# A nanobody against a FeoA domain protein

Target, a FeoA domain protein from Eubacteriales: MRSLAQLERDEKCRVERLLLAGDMKRRLMDLGFTKGTTVTCVLCGSGIKAYLVRGAVIALRNEDADKVPVSEIKN

Starting nanobody, numbered sequentially along its chain: QVQLQESGGGLVQAGSSLRLACAATGSIFNIEIMGWYRQAPGKQRGMVAIIDSDGNTNYADSVKGRFTISRDNAKNTVYLQMNSLKPEDTATYYCHAIKRERGRRGDDQATYWGQGTQVTVSS

The predicted pose of the binder on its target:
Amino acid sequence: MRSLAQLERDEKCRVERLLLAGDMKRRLMDLGFTKGTTVTCVLCGSGIKAYLVRGAVIALRNEDADKVPVSEIKN
Amino acid sequence: QVQLQESGGGLVQAGSSLRLACAATGSIFNIEIMGWYRQAPGKQRGMVAIIDSDGNTNYADSVKGRFTISRDNAKNTVYLQMNSLKPEDTATYYCHAIKRERGRRGDDQATYWGQGTQVTVSS
Repeated sequence: MRSLAQLERDEKCRVERLLLAGDMKRRLMDLGFTKGTTVTCVLCGSGIKAYLVRGAVIALRNEDADKVPVSEIKN
Repeated sequence: QVQLQESGGGLVQAGSSLRLACAATGSIFNIEIMGWYRQAPGKQRGMVAIIDSDGNTNYADSVKGRFTISRDNAKNTVYLQMNSLKPEDTATYYCHAIKRERGRRGDDQATYWGQGTQVTVSS
């Protein structure tokens, strides 16, 4: 299963779950990274990526984005 | 704290150009992403253009080819050159910045907004 860190620029996906724990998991959920939420990668740099989530751009380091499994939207 | 001050909005005719500027002041080191959003009455606020510290950009489809975002690191200012303006571009335009914060518990970014500047495009 792919993660947010593997998205290409302008690729859309759906969040499946968070493999994080504690305060970081809570923070990502508060930012909108919850199961079923659509996310678009809008900047795909090598060390940090930016995602459009619920109308806001959120930057994540690749190490955090790797812990967010995603699925294709067209199902 | 980061303060964002927009300027350059106004009332123009369709087909005209405007250049918005957003000056960042305060604790401005480690600003990773700056950009512009817009909101028209009755619509949700939407991304218009973004630029990162390396100069990579992205644009909403509705403005591609007409708008150009750029950055002047010496002035800590981001610009939005808006060409071939249409009535549909009428909105309040907001400057936006994402700053990396030093934090151990996942507080590794903070988001800042300007107060907004009105752009009105009449036919």

All structures and outcomes below were computed, and none has been tested by experiment.

## CDR3 and the target's helices

The first variant, D107G in CDR3, was predicted to be affinity-neutral. Binder D107 had formed a salt bridge with target R27, whereas glycine hydrogen-bonded through its backbone to target D64, perhaps a fair exchange. The starting design remained the template, the best design so far and the parent of the next variant.

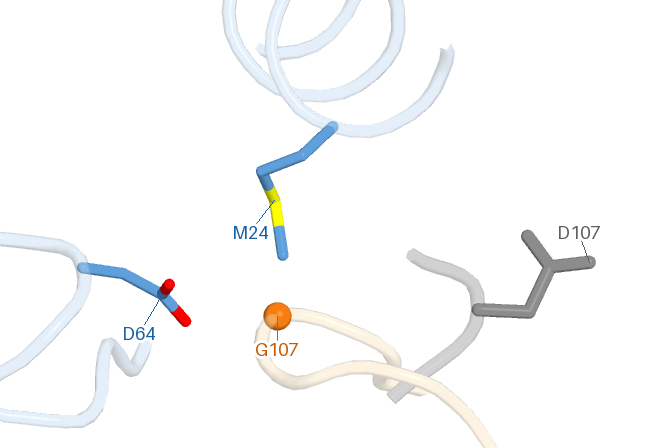
D107G near target M24 and D64, with the old binder laid onto the new pose (old side chain gray, new orange, target blue). Only one of the repeated predictions is pictured each time, with dashes for its possible hydrogen bonds; some don't hold up in repeat predictions, and the text doesn't count them.

E32R in CDR1, together with G106Y in CDR3, gave a tighter predicted binder. Arginine lay against target I48, which glutamate had only grazed. Tyrosine rested on target D23, where glycine had merely brushed target M24. Either larger side chain may have helped by burying more surface, and both entered the template.

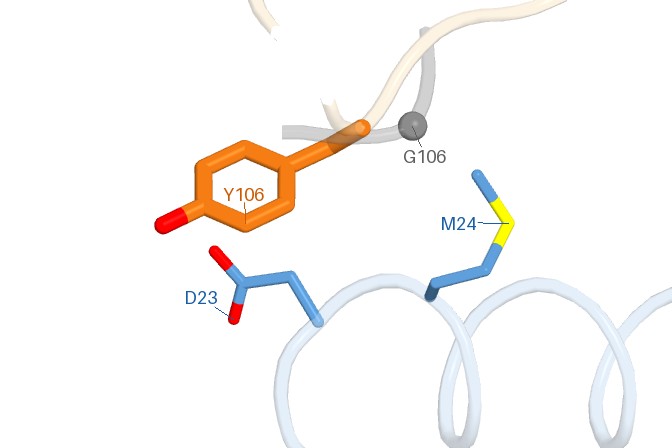
G106Y beside target D23 and M24.

## The strands around target L43

With I50Y and Y106K, the modelled interaction was strongly disfavoured. Binder I50, in CDR2, had covered target V42 and L43, and Y106 had met target D23. No reliable pose emerged, so crowding by the new tyrosine and loss of the ring at 106 both remained possible causes.

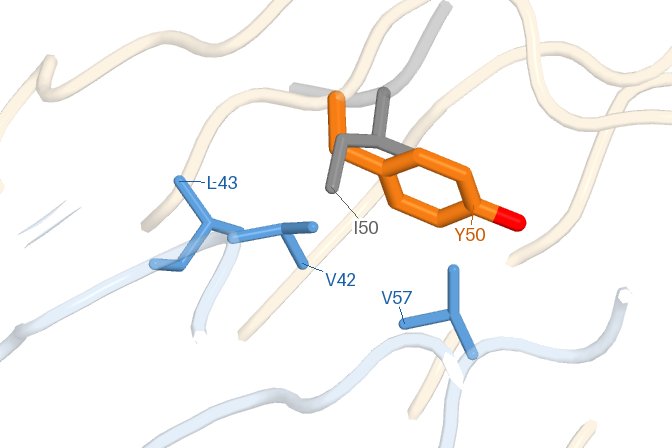
I50Y with target V42, L43 and V57.

The pair I33Y and I98E was classed as sharply affinity-reducing in the prediction, and its placement was uncertain. Binder I33, in CDR1, had touched target L43 and I48, and I98, in CDR3, had touched target V57. A hydroxyl or carboxylate would plausibly be costly to bury against these hydrocarbon side chains.

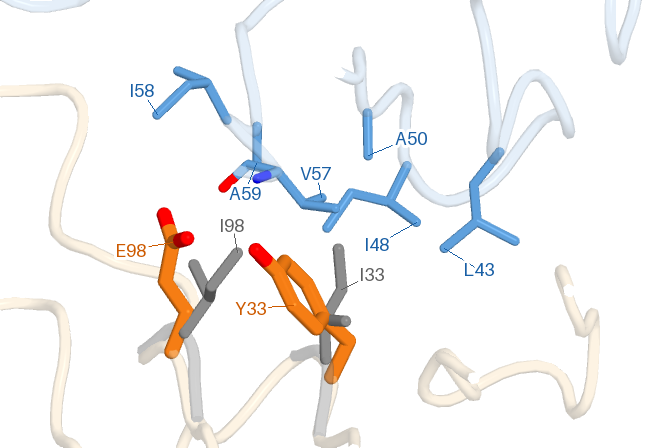
I33Y and I98E, laid onto the earlier pose, with target L43, I48, A50 and V57 to A59.

Combining I50L and D52E in CDR2 produced a far looser predicted binder, with no dependable pose. The original residues had fitted against target V42 and L43, and against target I48, respectively. Both mutations preserved chemistry while altering shape, which suggested a close fit at one site or both.

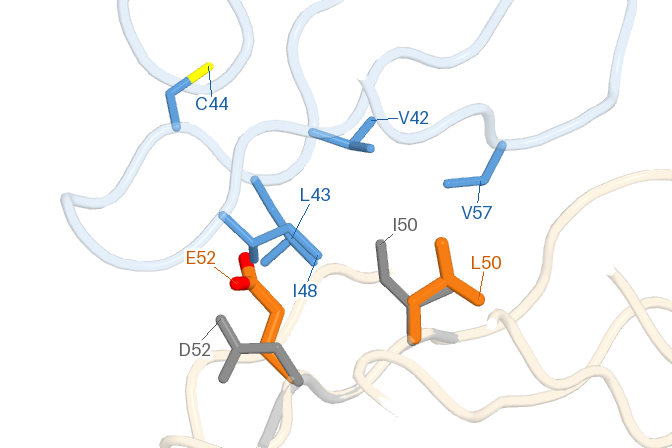
I50L and D52E, laid onto the earlier pose, with target V42, L43, C44, I48 and V57.

Under I33F alone, predicted binding was essentially unaffected. The ring kept isoleucine's contacts with target L43 and I48 and also reached target K49, A50 and A59. There was evidently room for it, but the wider contact brought no clear advantage, and the template kept I33.

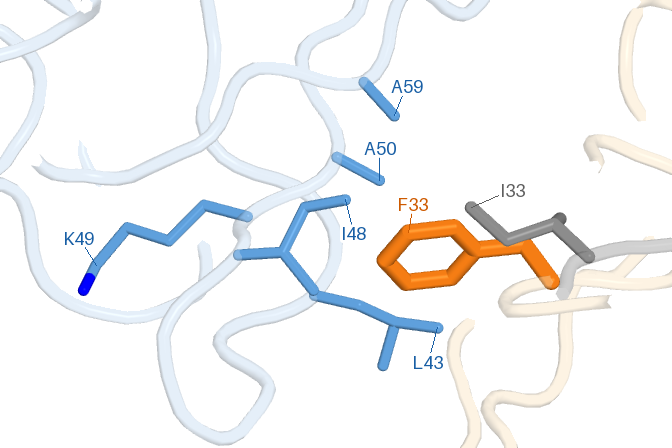
I33F among target L43, I48, K49, A50 and A59.

## The flanks near target D10 and R27

The variant carrying N58D and D107L was computed to be affinity-reducing and could not be placed reliably. Binder N58, in CDR2, had hydrogen-bonded to target D10 and the backbone of target V42. Aspartate cannot donate such bonds and might repel D10, while leucine could not keep the salt bridge to target R27.

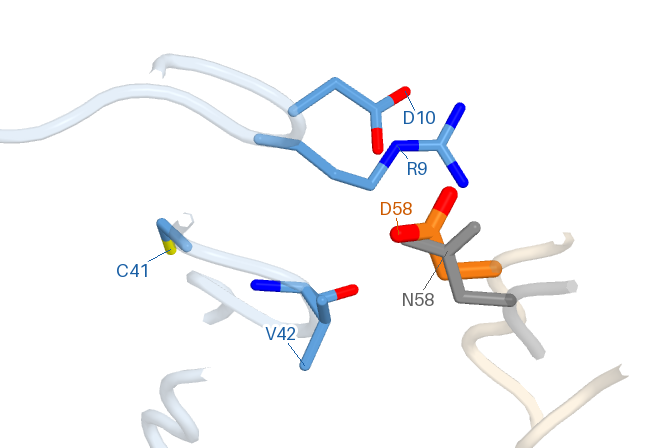
N58D near target R9, D10, C41 and V42.

N56F with R105W yielded a looser predicted binder than the template. Binder N56 had only skimmed target L43, and R105 had bonded through its backbone to target R61. With the new pose in doubt, the contacts did not explain the decline.

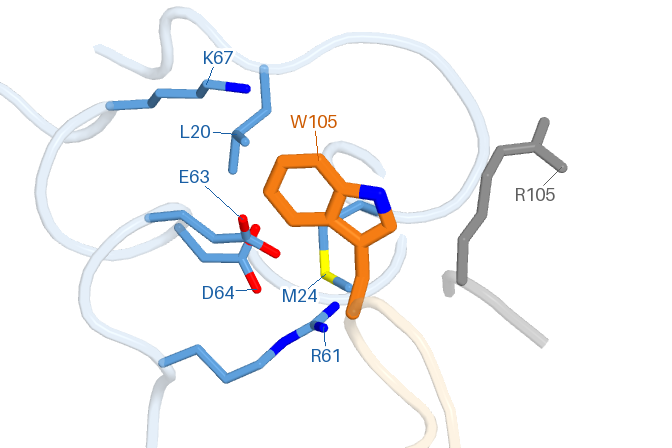
R105W, laid onto the earlier pose, with target L20, M24, R61, E63, D64 and K67.

I33L and D107Y together left the modelled interaction about the same. Leucine retained target L43 but lost I48. Tyrosine traded the salt bridge with target R27 for contact with target M24, and binder Y106 left target D23. That salt bridge again seemed dispensable, and the template was unchanged.

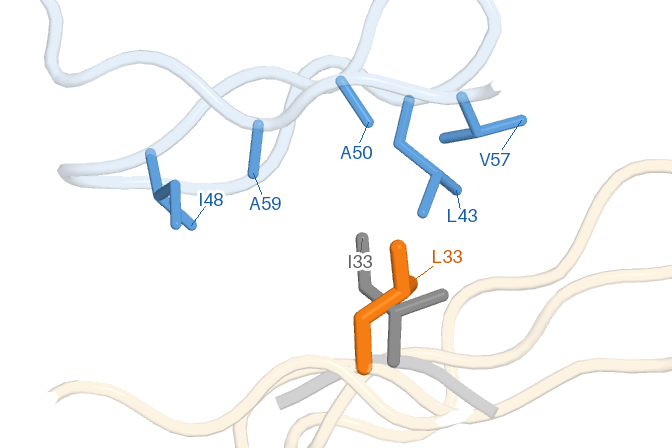
I33L with target L43, I48, A50, V57 and A59.

I33T paired with Y106F was predicted to be strongly affinity-reducing, leaving no trustworthy pose. Threonine offered less hydrophobic surface to target L43 and I48, and phenylalanine lacked the hydroxyl of the tyrosine beside target D23. Either could have been responsible.

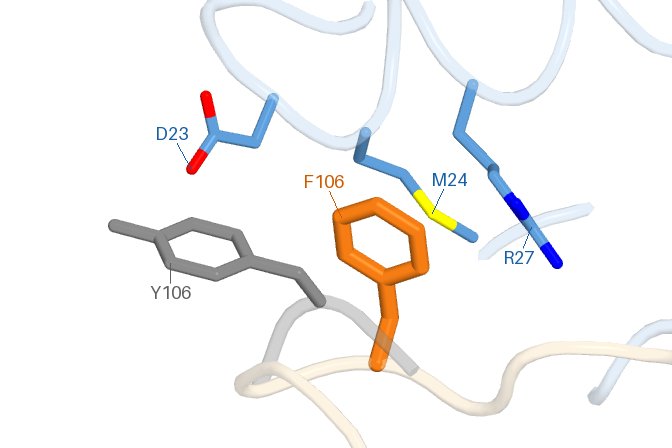
Y106F near target D23, M24 and R27.

The combination of I33Q and N58I made a much looser predicted binder, also without a settled pose. It put an amide where isoleucine had met target L43 and I48, and removed the amide that had bonded to target D10 and V42. Both sites may have been chemically mismatched.

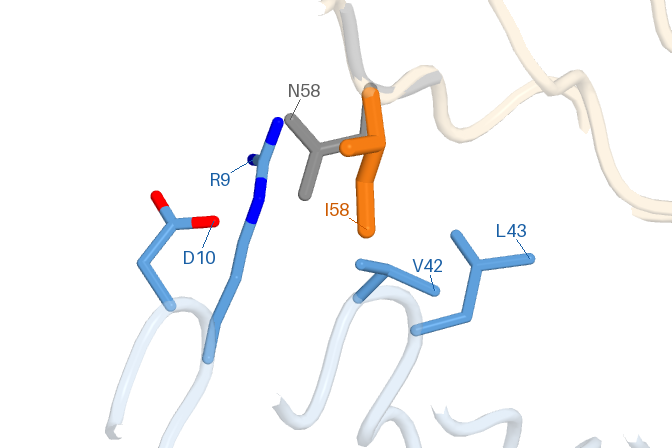
N58I, laid onto the earlier pose, with target R9, D10, V42 and L43.

## The surface around target R61

With D108G and Q109I in CDR3, predicted binding was little affected. Glycine gave up a salt bridge and a backbone hydrogen bond to target R61, but removed a charge near target D64. Isoleucine lost glutamine's bond to the target A59 backbone and lay against target I48 and A59 to R61. Gains and losses may have cancelled, and neither mutation was kept.

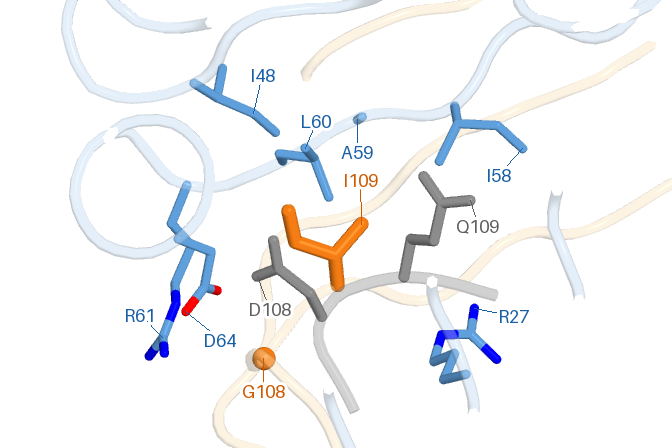
Q109I and D108G with target R27, I48, I58 to R61 and D64.

R100M, in CDR3, was computed to be strongly affinity-enhancing. Arginine had held a positive charge close to target R61, whereas methionine settled against target I48 and A59. This single mutation probably both relieved repulsion and covered a nonpolar patch. Although binder R32 now lay near target R61 and I33 lost target I48, the variant became the template.

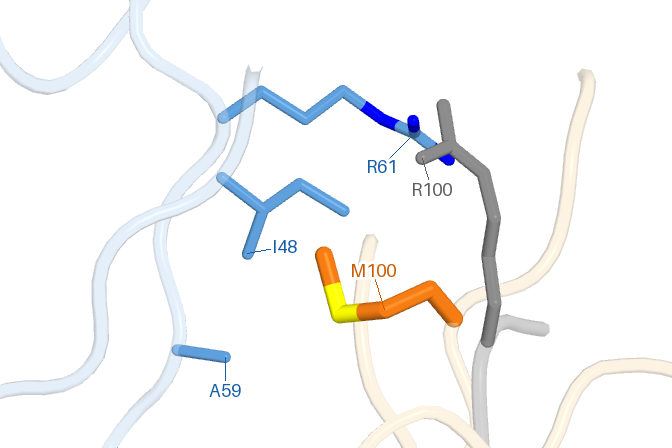
R100M with target I48, A59 and R61.

D54Q and N58Y in CDR2 gave a looser predicted binder. Glutamine lost aspartate's faint contact with target G45 and S46. Tyrosine still bonded to target D10 and leaned on V42, but lacked asparagine's bond to the V42 backbone. That loss may have contributed, as may the departure of binder framework residue Y37 from its packing with target V57.

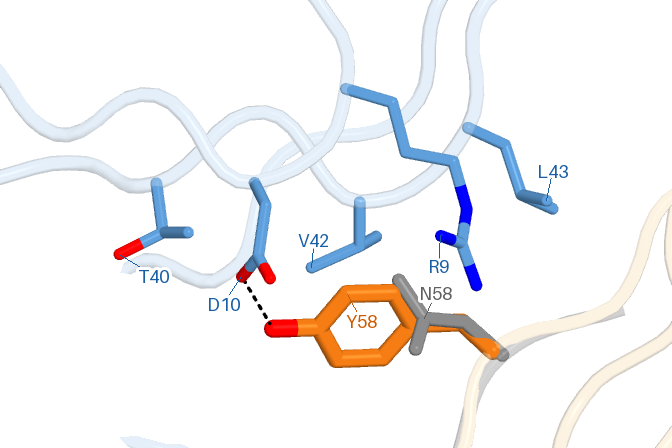
N58Y with target R9, D10, T40, V42 and L43.

Under D108G and T111D in CDR3, the modelled interaction was favoured. Glycine again surrendered the salt bridge to target R61 and removed the charge near target D64, while position 111 made no lasting contact before or after. Binder R32, N56 and E101 gained backbone-mediated hydrogen bonds to target S46, C44 and R61, respectively, and Y37 released target V57. The benefit may have come from this resettling, though neither mutation could be credited alone. Both joined the template.

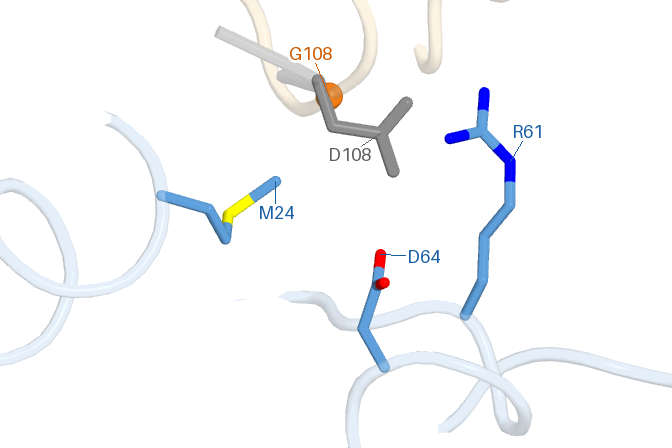
D108G near target M24, R61 and D64.

## The target's S46 loop and A59 strand

I33F with D107G was classed as affinity-reducing in the prediction, although each had been neutral alone on an earlier template. Phenylalanine extended from target L43 to I48, A50 and A59. Glycine replaced what was now a salt bridge to target R61 with a backbone bond. Binder D54 and N56 lost their bonds to target S46 and C44, so the wider contact may have come at the expense of CDR2.

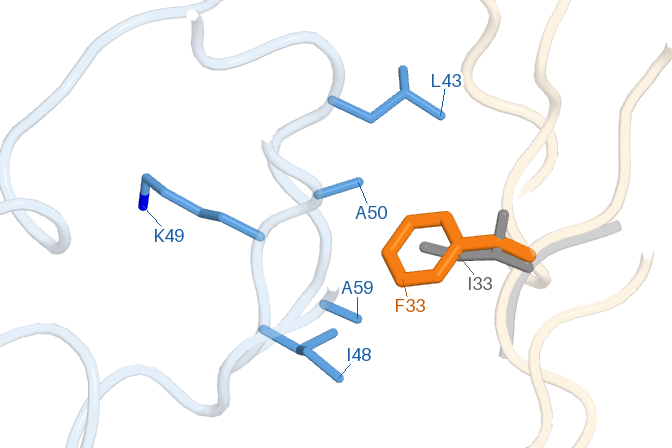
I33F with target L43, I48, K49, A50 and A59.

Q109I and A110V produced a far looser predicted binder. Glutamine had hydrogen-bonded to the backbone of target V57 and A59; isoleucine merely rested against target A59 and L60. Position 110 made no stable contact in either form. Binder M100 also lost target A59, and R32 and N56 lost their bonds. Since Q109I had been tolerated in another pairing, the cost may have depended on this template or on the valine.

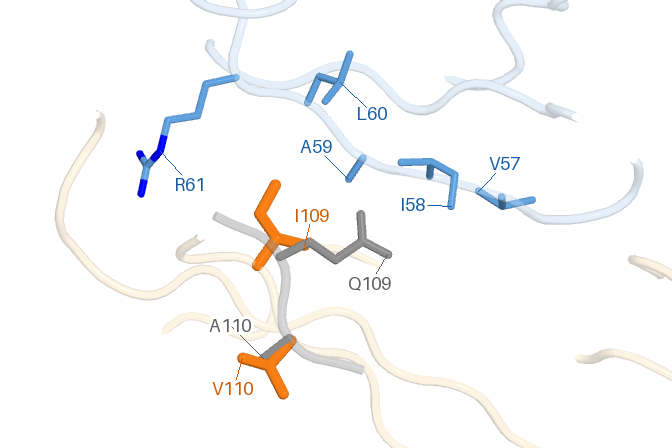
Q109I and A110V beside target V57 to R61.

With D54R and D107G, predicted binding was disfavoured. Arginine only grazed target S46, whose backbone aspartate had hydrogen-bonded. Glycine lost the salt bridge to target R61, apparently without enough return from removing the charge near target E63 and D64. Binder R32 and N56 again lost their bonds to target S46 and C44.

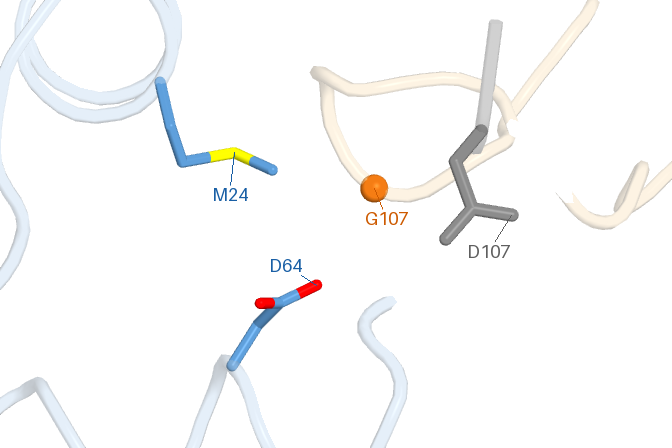
D107G near target M24 and D64, with the old binder laid onto the new pose.

I33R combined with G108Q was predicted to be severely affinity-reducing, and no reliable pose was found. Arginine brought a charge to the position facing target L43, while glutamine added bulk where glycine had just brushed target R61. The charge was a plausible cause, but was not tested alone.

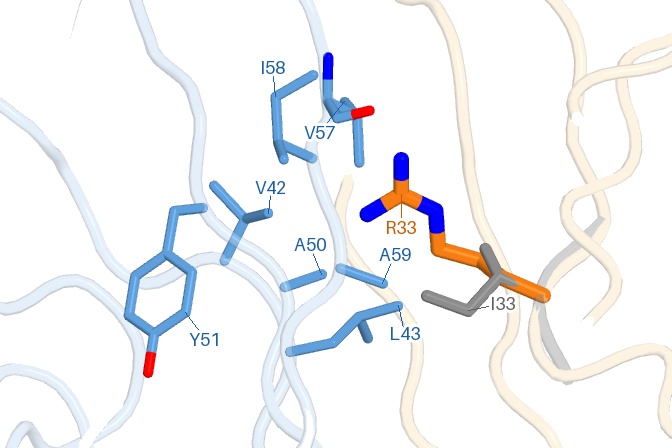
I33R, laid onto the earlier pose, with target V42, L43, A50, Y51 and V57 to A59.

## The interface as a whole

The best design carried E32R, R100M, G106Y, D108G and T111D. It had a confidently modelled interface and was predicted to bind far better than the starting nanobody.

Its sequence: QVQLQESGGGLVQAGSSLRLACAATGSIFNIRIMGWYRQAPGKQRGMVAIIDSDGNTNYADSVKGRFTISRDNAKNTVYLQMNSLKPEDTATYYCHAIKMERGRRYDGQADYWGQGTQVTVSS

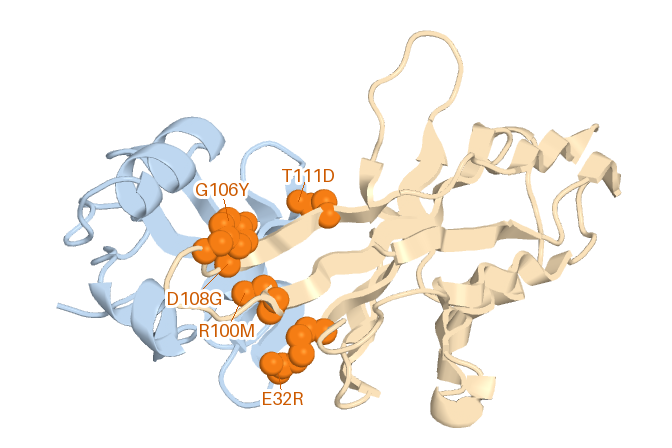
The final complex, with the target pale blue, the binder pale orange and side chains differing from the start as orange spheres.

The predictions favoured hydrophobic side chains over the target's strands: binder I33 and I50 on V42 and L43, I98 on V57, and M100 on I48, A59 and R61. Methionine in place of arginine at 100 was the only gain traced to a single mutation.

Around this core, the favoured design used hydrogen bonds to the target's backbone: binder R32 and D54 to S46, N56 to C44, N58 to V42, and Q109 to V57 and A59. Binder N58 also bonded to target D10, Y106 bonded to and lay against target R27, and D107 paired with target R61.

The predictions argued against a positive charge at binder position 100. Less directly, since the mutations came in pairs, they discouraged polar or charged residues at 33 and 98, reshaping I50, replacing N58 and, once the CDR3 had changed, removing D107. Extra contact alone did not improve predicted binding, and a mutation tolerated in one template could not be assumed harmless in the next.